The target is NHP2-like protein 1.

Target sequence: MTEPEVNPKAYPLADAQLTKTLLDLVQQAANYKQLRKGANEATKTLNRGIAEFIVMAADAEPLEIILHLPLLCEDKNVPYVFVRSKQALGRACGVSRPVIACAVTIKEGSQLKPQIQSLQQSIERLLV

Starting binder sequence: DEDEDILEMGRELLRAFKRHGKKFGKEFAEQFRRFIERKAEVIKNEELREEFRKMIEEVMGEQ

Co-folded model of the target and the binder:
Amino acid sequence: MTEPEVNPKAYPLADAQLTKTLLDLVQQAANYKQLRKGANEATKTLNRGIAEFIVMAADAEPLEIILHLPLLCEDKNVPYVFVRSKQALGRACGVSRPVIACAVTIKEGSQLKPQIQSLQQSIERLLV
Amino acid sequence: DEDEDILEMGRELLRAFKRHGKKFGKEFAEQFRRFIERKAEVIKNEELREEFRKMIEEVMGEQ
């Protein structure tokens, strides 16, 4: 059984365990209203300086519609990571449609802060 | 103003590309150029659209 091919430009790609942790946190962030869904919304959070980290889908088609996000993340020093499936990301976001990008946002006093910080560290290790 | 918002987004993206674009490689640069050029064509005001086009050429000019 070979793995499905992933566009090499979808870097860094979360492994299965990190993906599960990421999607669980995305779902919690949606429940706590700390989530902005969509590539345009993610761009806004980066420009406003309120993004904790960005999650993207490697199977976005065409992938070029979200490739500006890694570029902005590097410029704003925000962690970013790809998961394999826009369907899974959509489900984590709490919508019935695929989601190709989302942003977990800064919220003062958030109960999610320890998990966000842990994931930020995990993502940063991938980007080394 | 929608035209001005698009132009400002373009400035941010081109600045980020100038700083970080090399590490994403040649194919990324080609895809980014197509993306940013299409954003410029959405601008309705001809003077602002031409300003955006000039910024693209200045940052990504032909080699």

All structures and binding changes described here are computed predictions, unconfirmed by measurement.

The predicted outcome of A16K with F28M is a loss of binding relative to the starting design, which remains the parent sequence, the best design so far and the basis for the next variant. In the binder, Ala16 rests against the target's Leu71 and Asp75, and Phe28 against its Leu67 and Leu71. The variant cannot be placed reliably on the target. Lysine may crowd a site that suits alanine, but the two swaps cannot be separated.

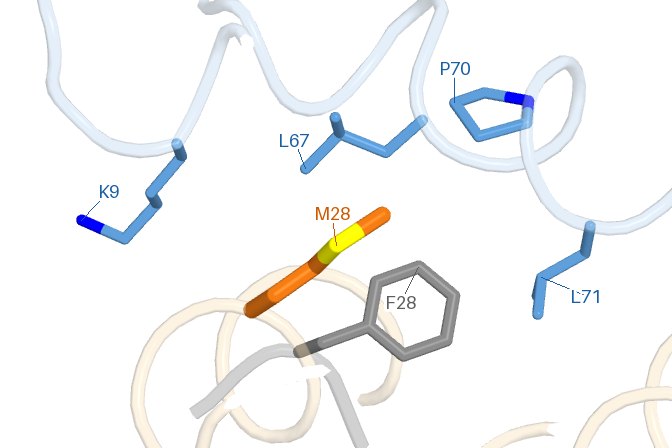
The F28M swap, with the old side chain in gray, the new one in orange, and target Lys9, Leu67, Pro70 and Leu71 in blue. These views use one predicted model apiece and draw its polar contacts as dashes; the text counts only contacts that most of the models share.

With Q31D, predicted binding improves greatly over the parent sequence. Gln31, on the binder's second helix, lies against target Glu64; aspartate keeps that contact and adds a salt bridge to target Lys9. The new ion pair appears to outweigh the cost of placing a negative charge near Glu64. Q31D is carried forward.

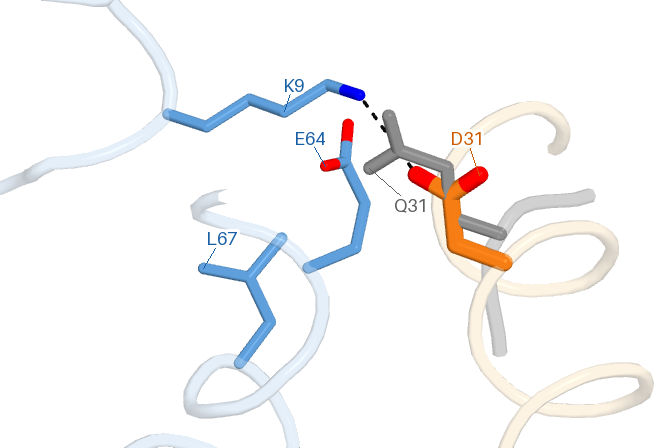
Q31D beside target Lys9, Glu64 and Leu67.

The affinity of the E12W and E27Y variant is estimated to be close to that of the parent sequence. On the binder's first helix, Trp12 gives up the glutamate's salt bridge to target Lys76, but lies against target Leu46, Asn47, Leu72 and Lys76 and hydrogen-bonds to Asp75. On the second, Tyr27 loses the bridge to target Lys9. Gains and losses may cancel, and neither swap is kept.

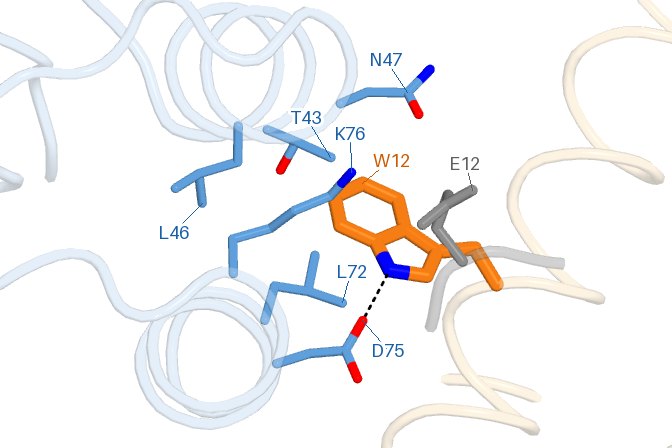
E12W among target Leu46, Asn47, Leu72, Asp75 and Lys76.

For the F35Y variant, computed affinity stays level. Either ring at this second-helix position sits against target Ile65 and His68, and the tyrosine hydroxyl adds a hydrogen bond to His68. Such a bond may only repay the hydroxyl's lost interactions with water. The parent sequence keeps Phe35.

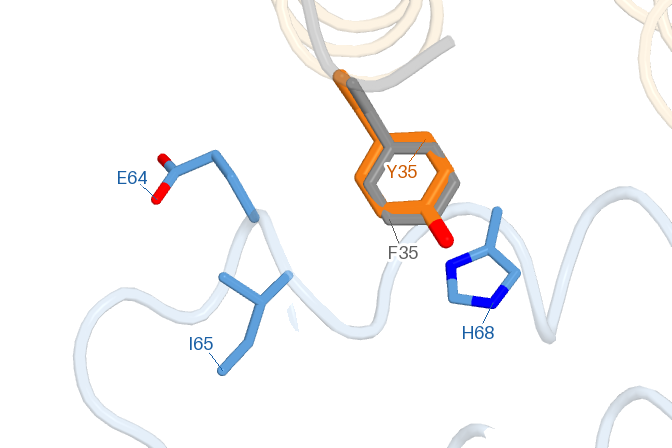
F35Y with target Glu64, Ile65 and His68.

The modelled outcome of F24L is a large loss of binding. Phe24, on the binder's first helix, spans target Pro70, Leu71 and Glu74, whereas the variant yields no dependable bound structure. Leucine is also hydrophobic, so the reach and flat face of the ring probably matter. The swap is discarded.

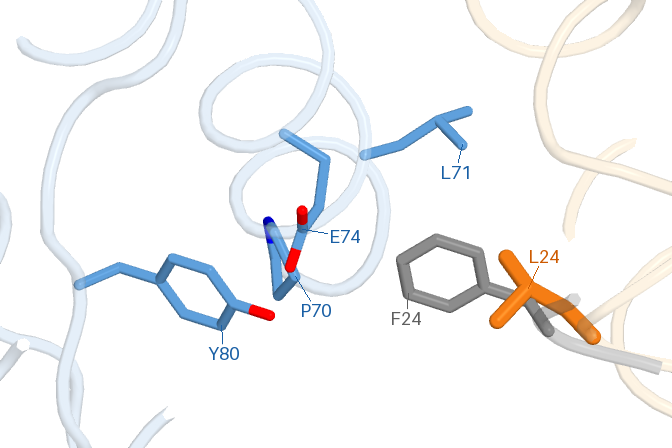
F24L near target Pro70, Leu71, Glu74 and Tyr80.

With E27K, predicted binding deteriorates. The binder's Glu27 forms a salt bridge with target Lys9, while lysine only grazes target Lys9 and Glu64. Reversing the charge removes an attraction to Lys9, which plausibly explains the loss, and Glu27 stays.

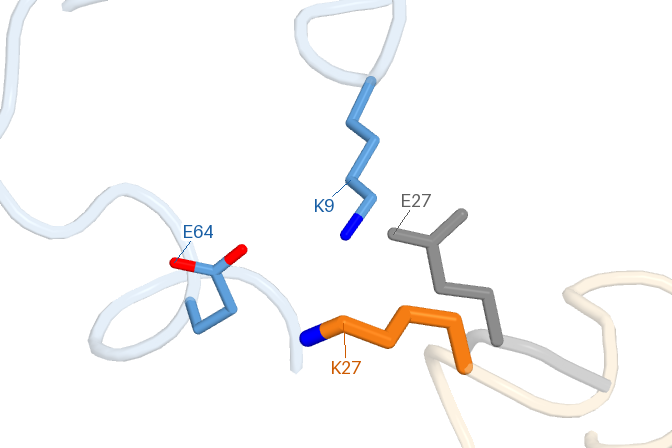
E27K with target Lys9 and Glu64.

The D31W variant's affinity is estimated to be far lower than that of the parent sequence. Tryptophan spreads across target Glu64, Leu67 and His68 but forfeits the aspartate's salt bridge to target Lys9. Broader contact seems a poor substitute for that charge pairing, and the swap is dropped.

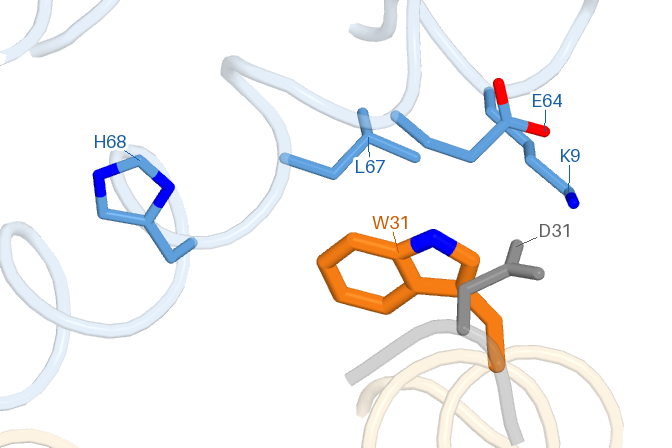
D31W alongside target Lys9, Glu64, Leu67 and His68.

For the F32T variant, predicted affinity falls sharply. Phe32 reaches from the binder's second helix to target Leu71, which the shorter threonine scarcely meets. Lost hydrophobic contact is a likely cause, and a branched, polar threonine may also support the helix less well. Phe32 is retained.

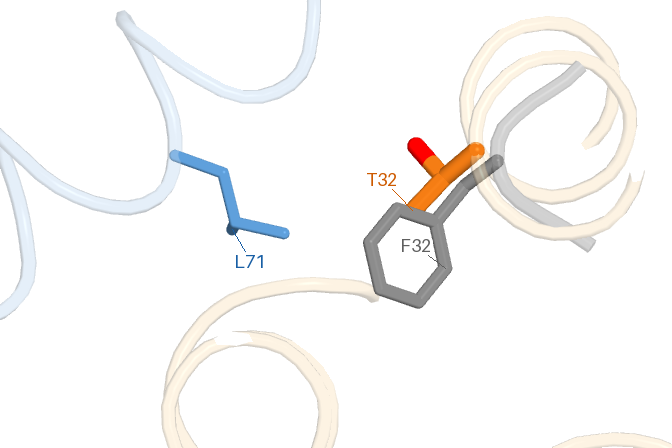
F32T and target Leu71.

The computed outcome of E12D with F24R is a loss of binding. The binder's Asp12 preserves the salt bridge to target Lys76 and hydrogen-bonds to target Asn47. Its Arg24 forms a salt bridge with target Glu74 and a hydrogen bond with target Tyr80, but the ring's contacts with target Pro70 and Leu71 disappear, and binder Lys23 no longer lies against Glu74. Given F24L, the missing ring is the likelier cause, although this pair does not isolate it. Neither swap is kept.

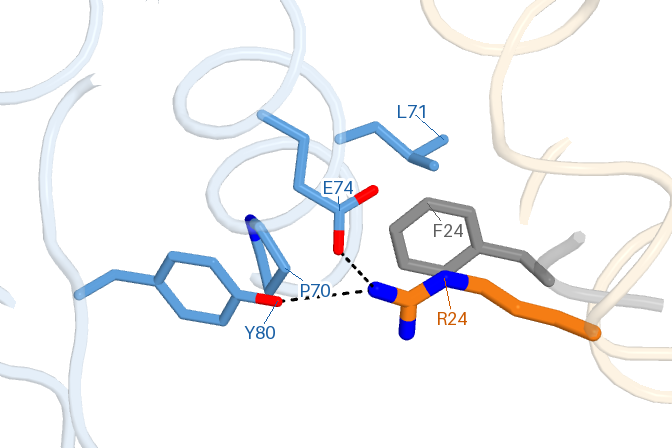
F24R near target Pro70, Leu71, Glu74 and Tyr80.

When F32M is combined with F35H, modelled binding weakens. The binder's Met32 touches target Leu67 and His68 as well as the original Leu71, while its His35 keeps target His68 but loses Ile65. Either the flexibility of methionine or the smaller, more polar histidine ring could be responsible. The parent sequence is unchanged.

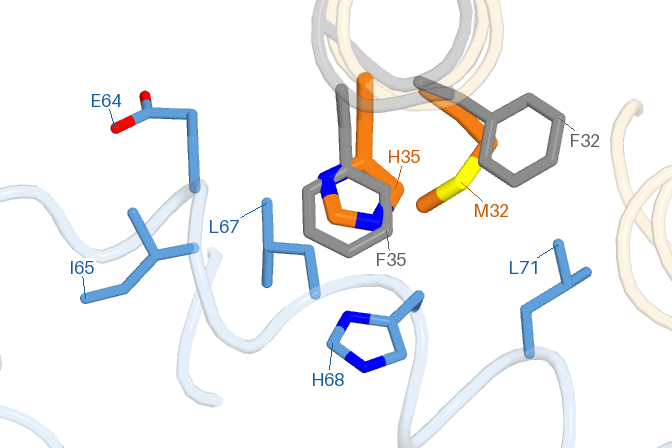
F32M and F35H with target Ile65, Leu67, His68 and Leu71.

The E27L variant's affinity is estimated to be lower than that of the parent sequence. Leucine loses the salt bridge to target Lys9 and finds no lasting contact in its place. Since both a neutral and a positive replacement fare worse, the acid itself appears useful, and the binder keeps Glu27.

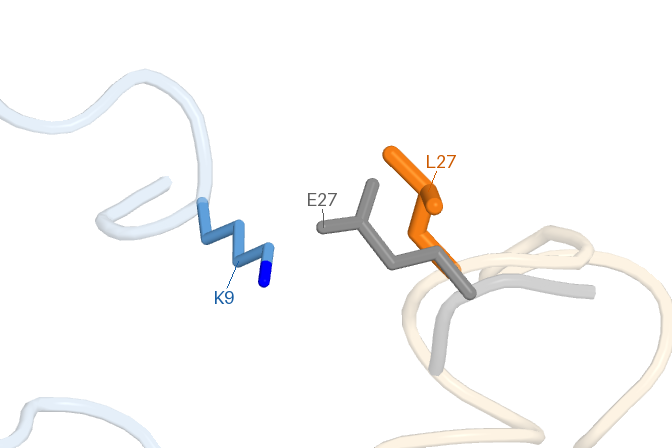
E27L and target Lys9.

For the H20K variant, predicted affinity rises. His20, on the binder's first helix, lies against target Glu74 and Asp75 and hydrogen-bonds to the latter. Lysine keeps the packing without the hydrogen bond, and binder Glu12 no longer sits close to the like-charged Asp75. A positive side chain plausibly complements this acidic patch, even though no new salt bridge appears. H20K joins Q31D in the parent sequence.

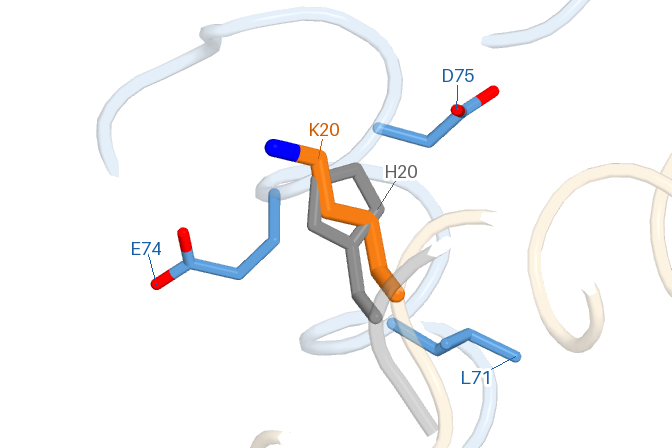
H20K beside target Leu71, Glu74 and Asp75.

The expected outcome of D31R with F35W is a large loss of binding. The binder's Arg31 gains a salt bridge to target Glu64, but now places a positive group against target Lys9, the aspartate's former partner. Its Trp35 retains target His68 and loses Ile65. The result fits a preference for pairing position 31 with Lys9, though the tryptophan may share the blame. Both swaps are discarded.

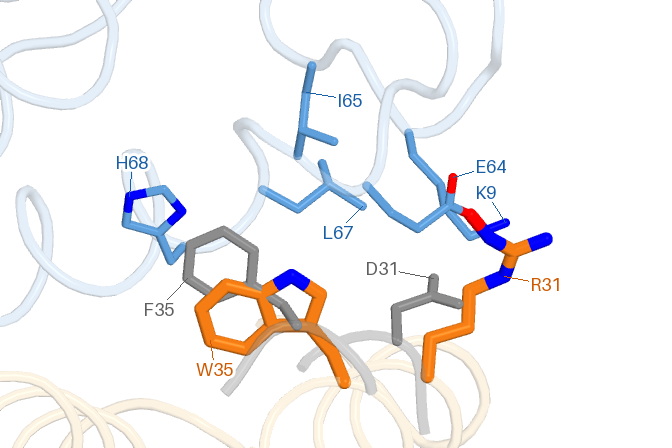
D31R and F35W with target Lys9, Glu64, Ile65 and His68.

With K20N, computed binding deteriorates. Asparagine still lies against target Glu74 and Asp75 and restores a hydrogen bond to Asp75, while binder Lys23 loses its packing against Glu74. Histidine and asparagine both make that bond and both trail lysine, suggesting that charge matters more here. Lys20 stays.

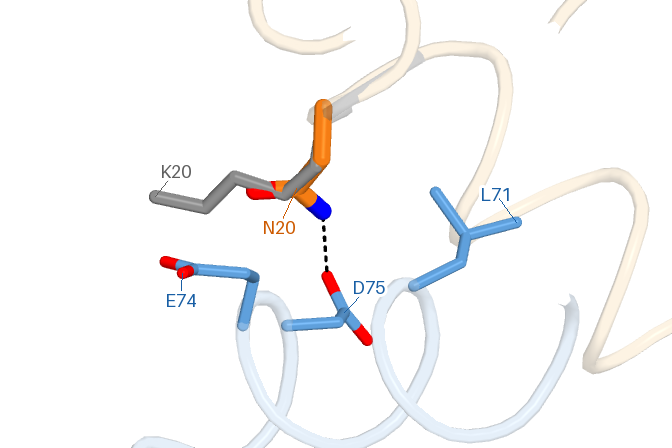
K20N beside target Leu71, Glu74 and Asp75.

The F35Y variant, now built on the parent sequence containing Lys20, is estimated to have an affinity close to that parent's. Tyrosine again keeps the contacts with target Ile65 and His68 and adds a hydrogen bond to His68, while binder Lys23 ceases to rest against target Glu74. The hydroxyl brings no evident net benefit and is not adopted.

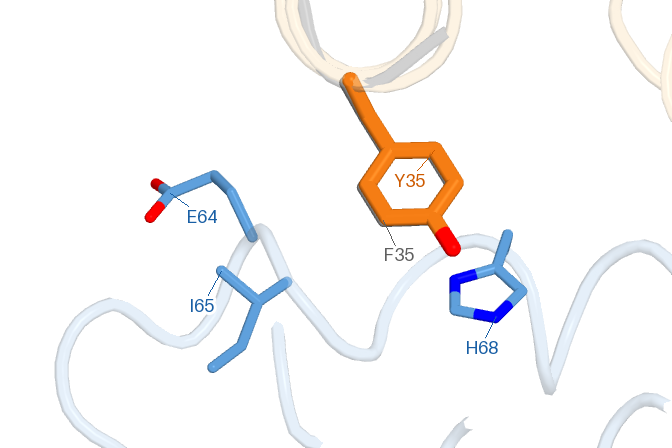
F35Y near target Glu64, Ile65 and His68.

For the E41A variant, modelled affinity stays level. Neither glutamate nor alanine at this position on the binder's second helix makes a persistent contact with the target, which probably explains the tolerance. The parent sequence keeps Glu41.

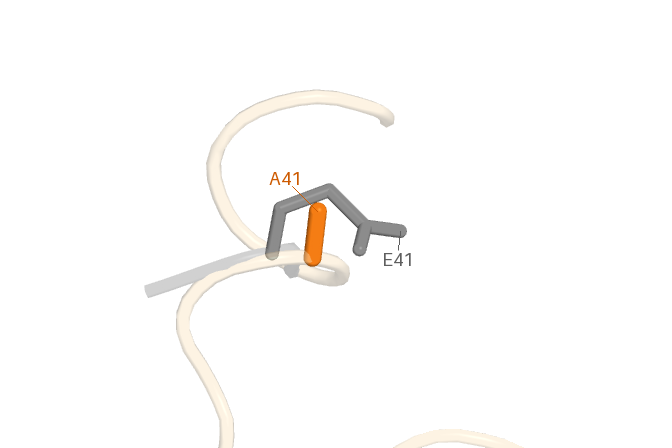
E41A, with no target residue near enough to be drawn.

The predicted outcome of M9E with K39R is a gain in binding. On the binder's first helix, Met9 rests against target Thr43, whereas glutamate only brushes target Lys44 and Asn47. On the second, Lys39 grazes target Asn40, and arginine holds no stable contact. These contacts do not explain the gain. A loose attraction between Glu9 and target Lys44 is conceivable, but neither swap can be credited alone. Both are carried forward.

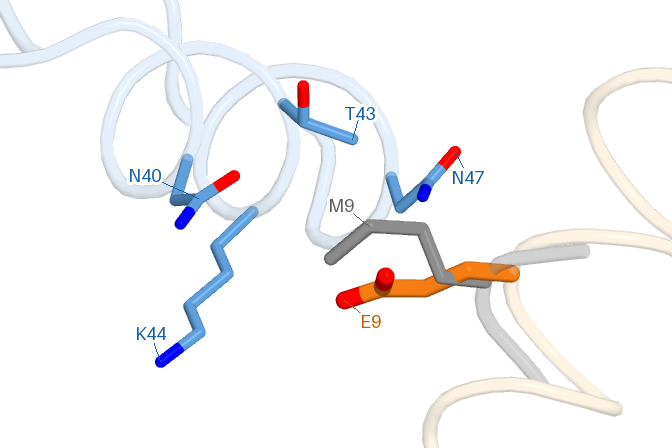
M9E among target Asn40, Thr43, Lys44 and Asn47.

The best design overall carries M9E, H20K, Q31D and K39R. It is predicted to bind far better than the starting design, and its interface is modelled with confidence.

Final binder sequence: DEDEDILEEGRELLRAFKRKGKKFGKEFAEDFRRFIERRAEVIKNEELREEFRKMIEEVMGEQ

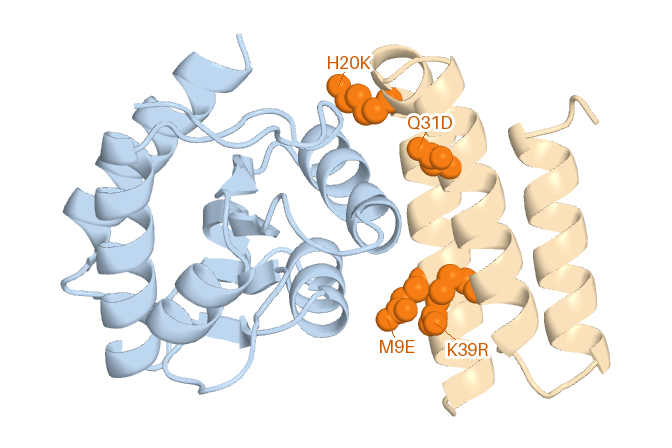
The final complex, with the target in pale blue, the binder in pale orange, and side chains that differ from the start as orange spheres.

The predictions favor a binder with a hydrophobic center flanked by complementary charges. The binder's Ala16, Phe17, Phe24, Phe28 and Phe32 gather around target Leu71, while its Leu13 covers target His68 and Leu72 and its Phe35 covers target Ile65 and His68. The case for phenylalanine is clearest at positions 24 and 32, and position 35 accepts tyrosine about equally well. Around this center, acids at binder positions 27 and especially 31 pair with target Lys9, and binder Glu12 pairs with target Lys76. The binder's Arg19, Lys20 and Lys23 present positive charge to target Glu74 and Asp75. Binder Glu9 and Arg39 are supported only as a pair.

The predictions argue against shrinking the rings at binder positions 24 and 32, removing the acids facing target Lys9, or making position 20 neutral. They also discourage giving up these features for extra hydrogen bonds or bulk, which can add contacts while lowering predicted affinity.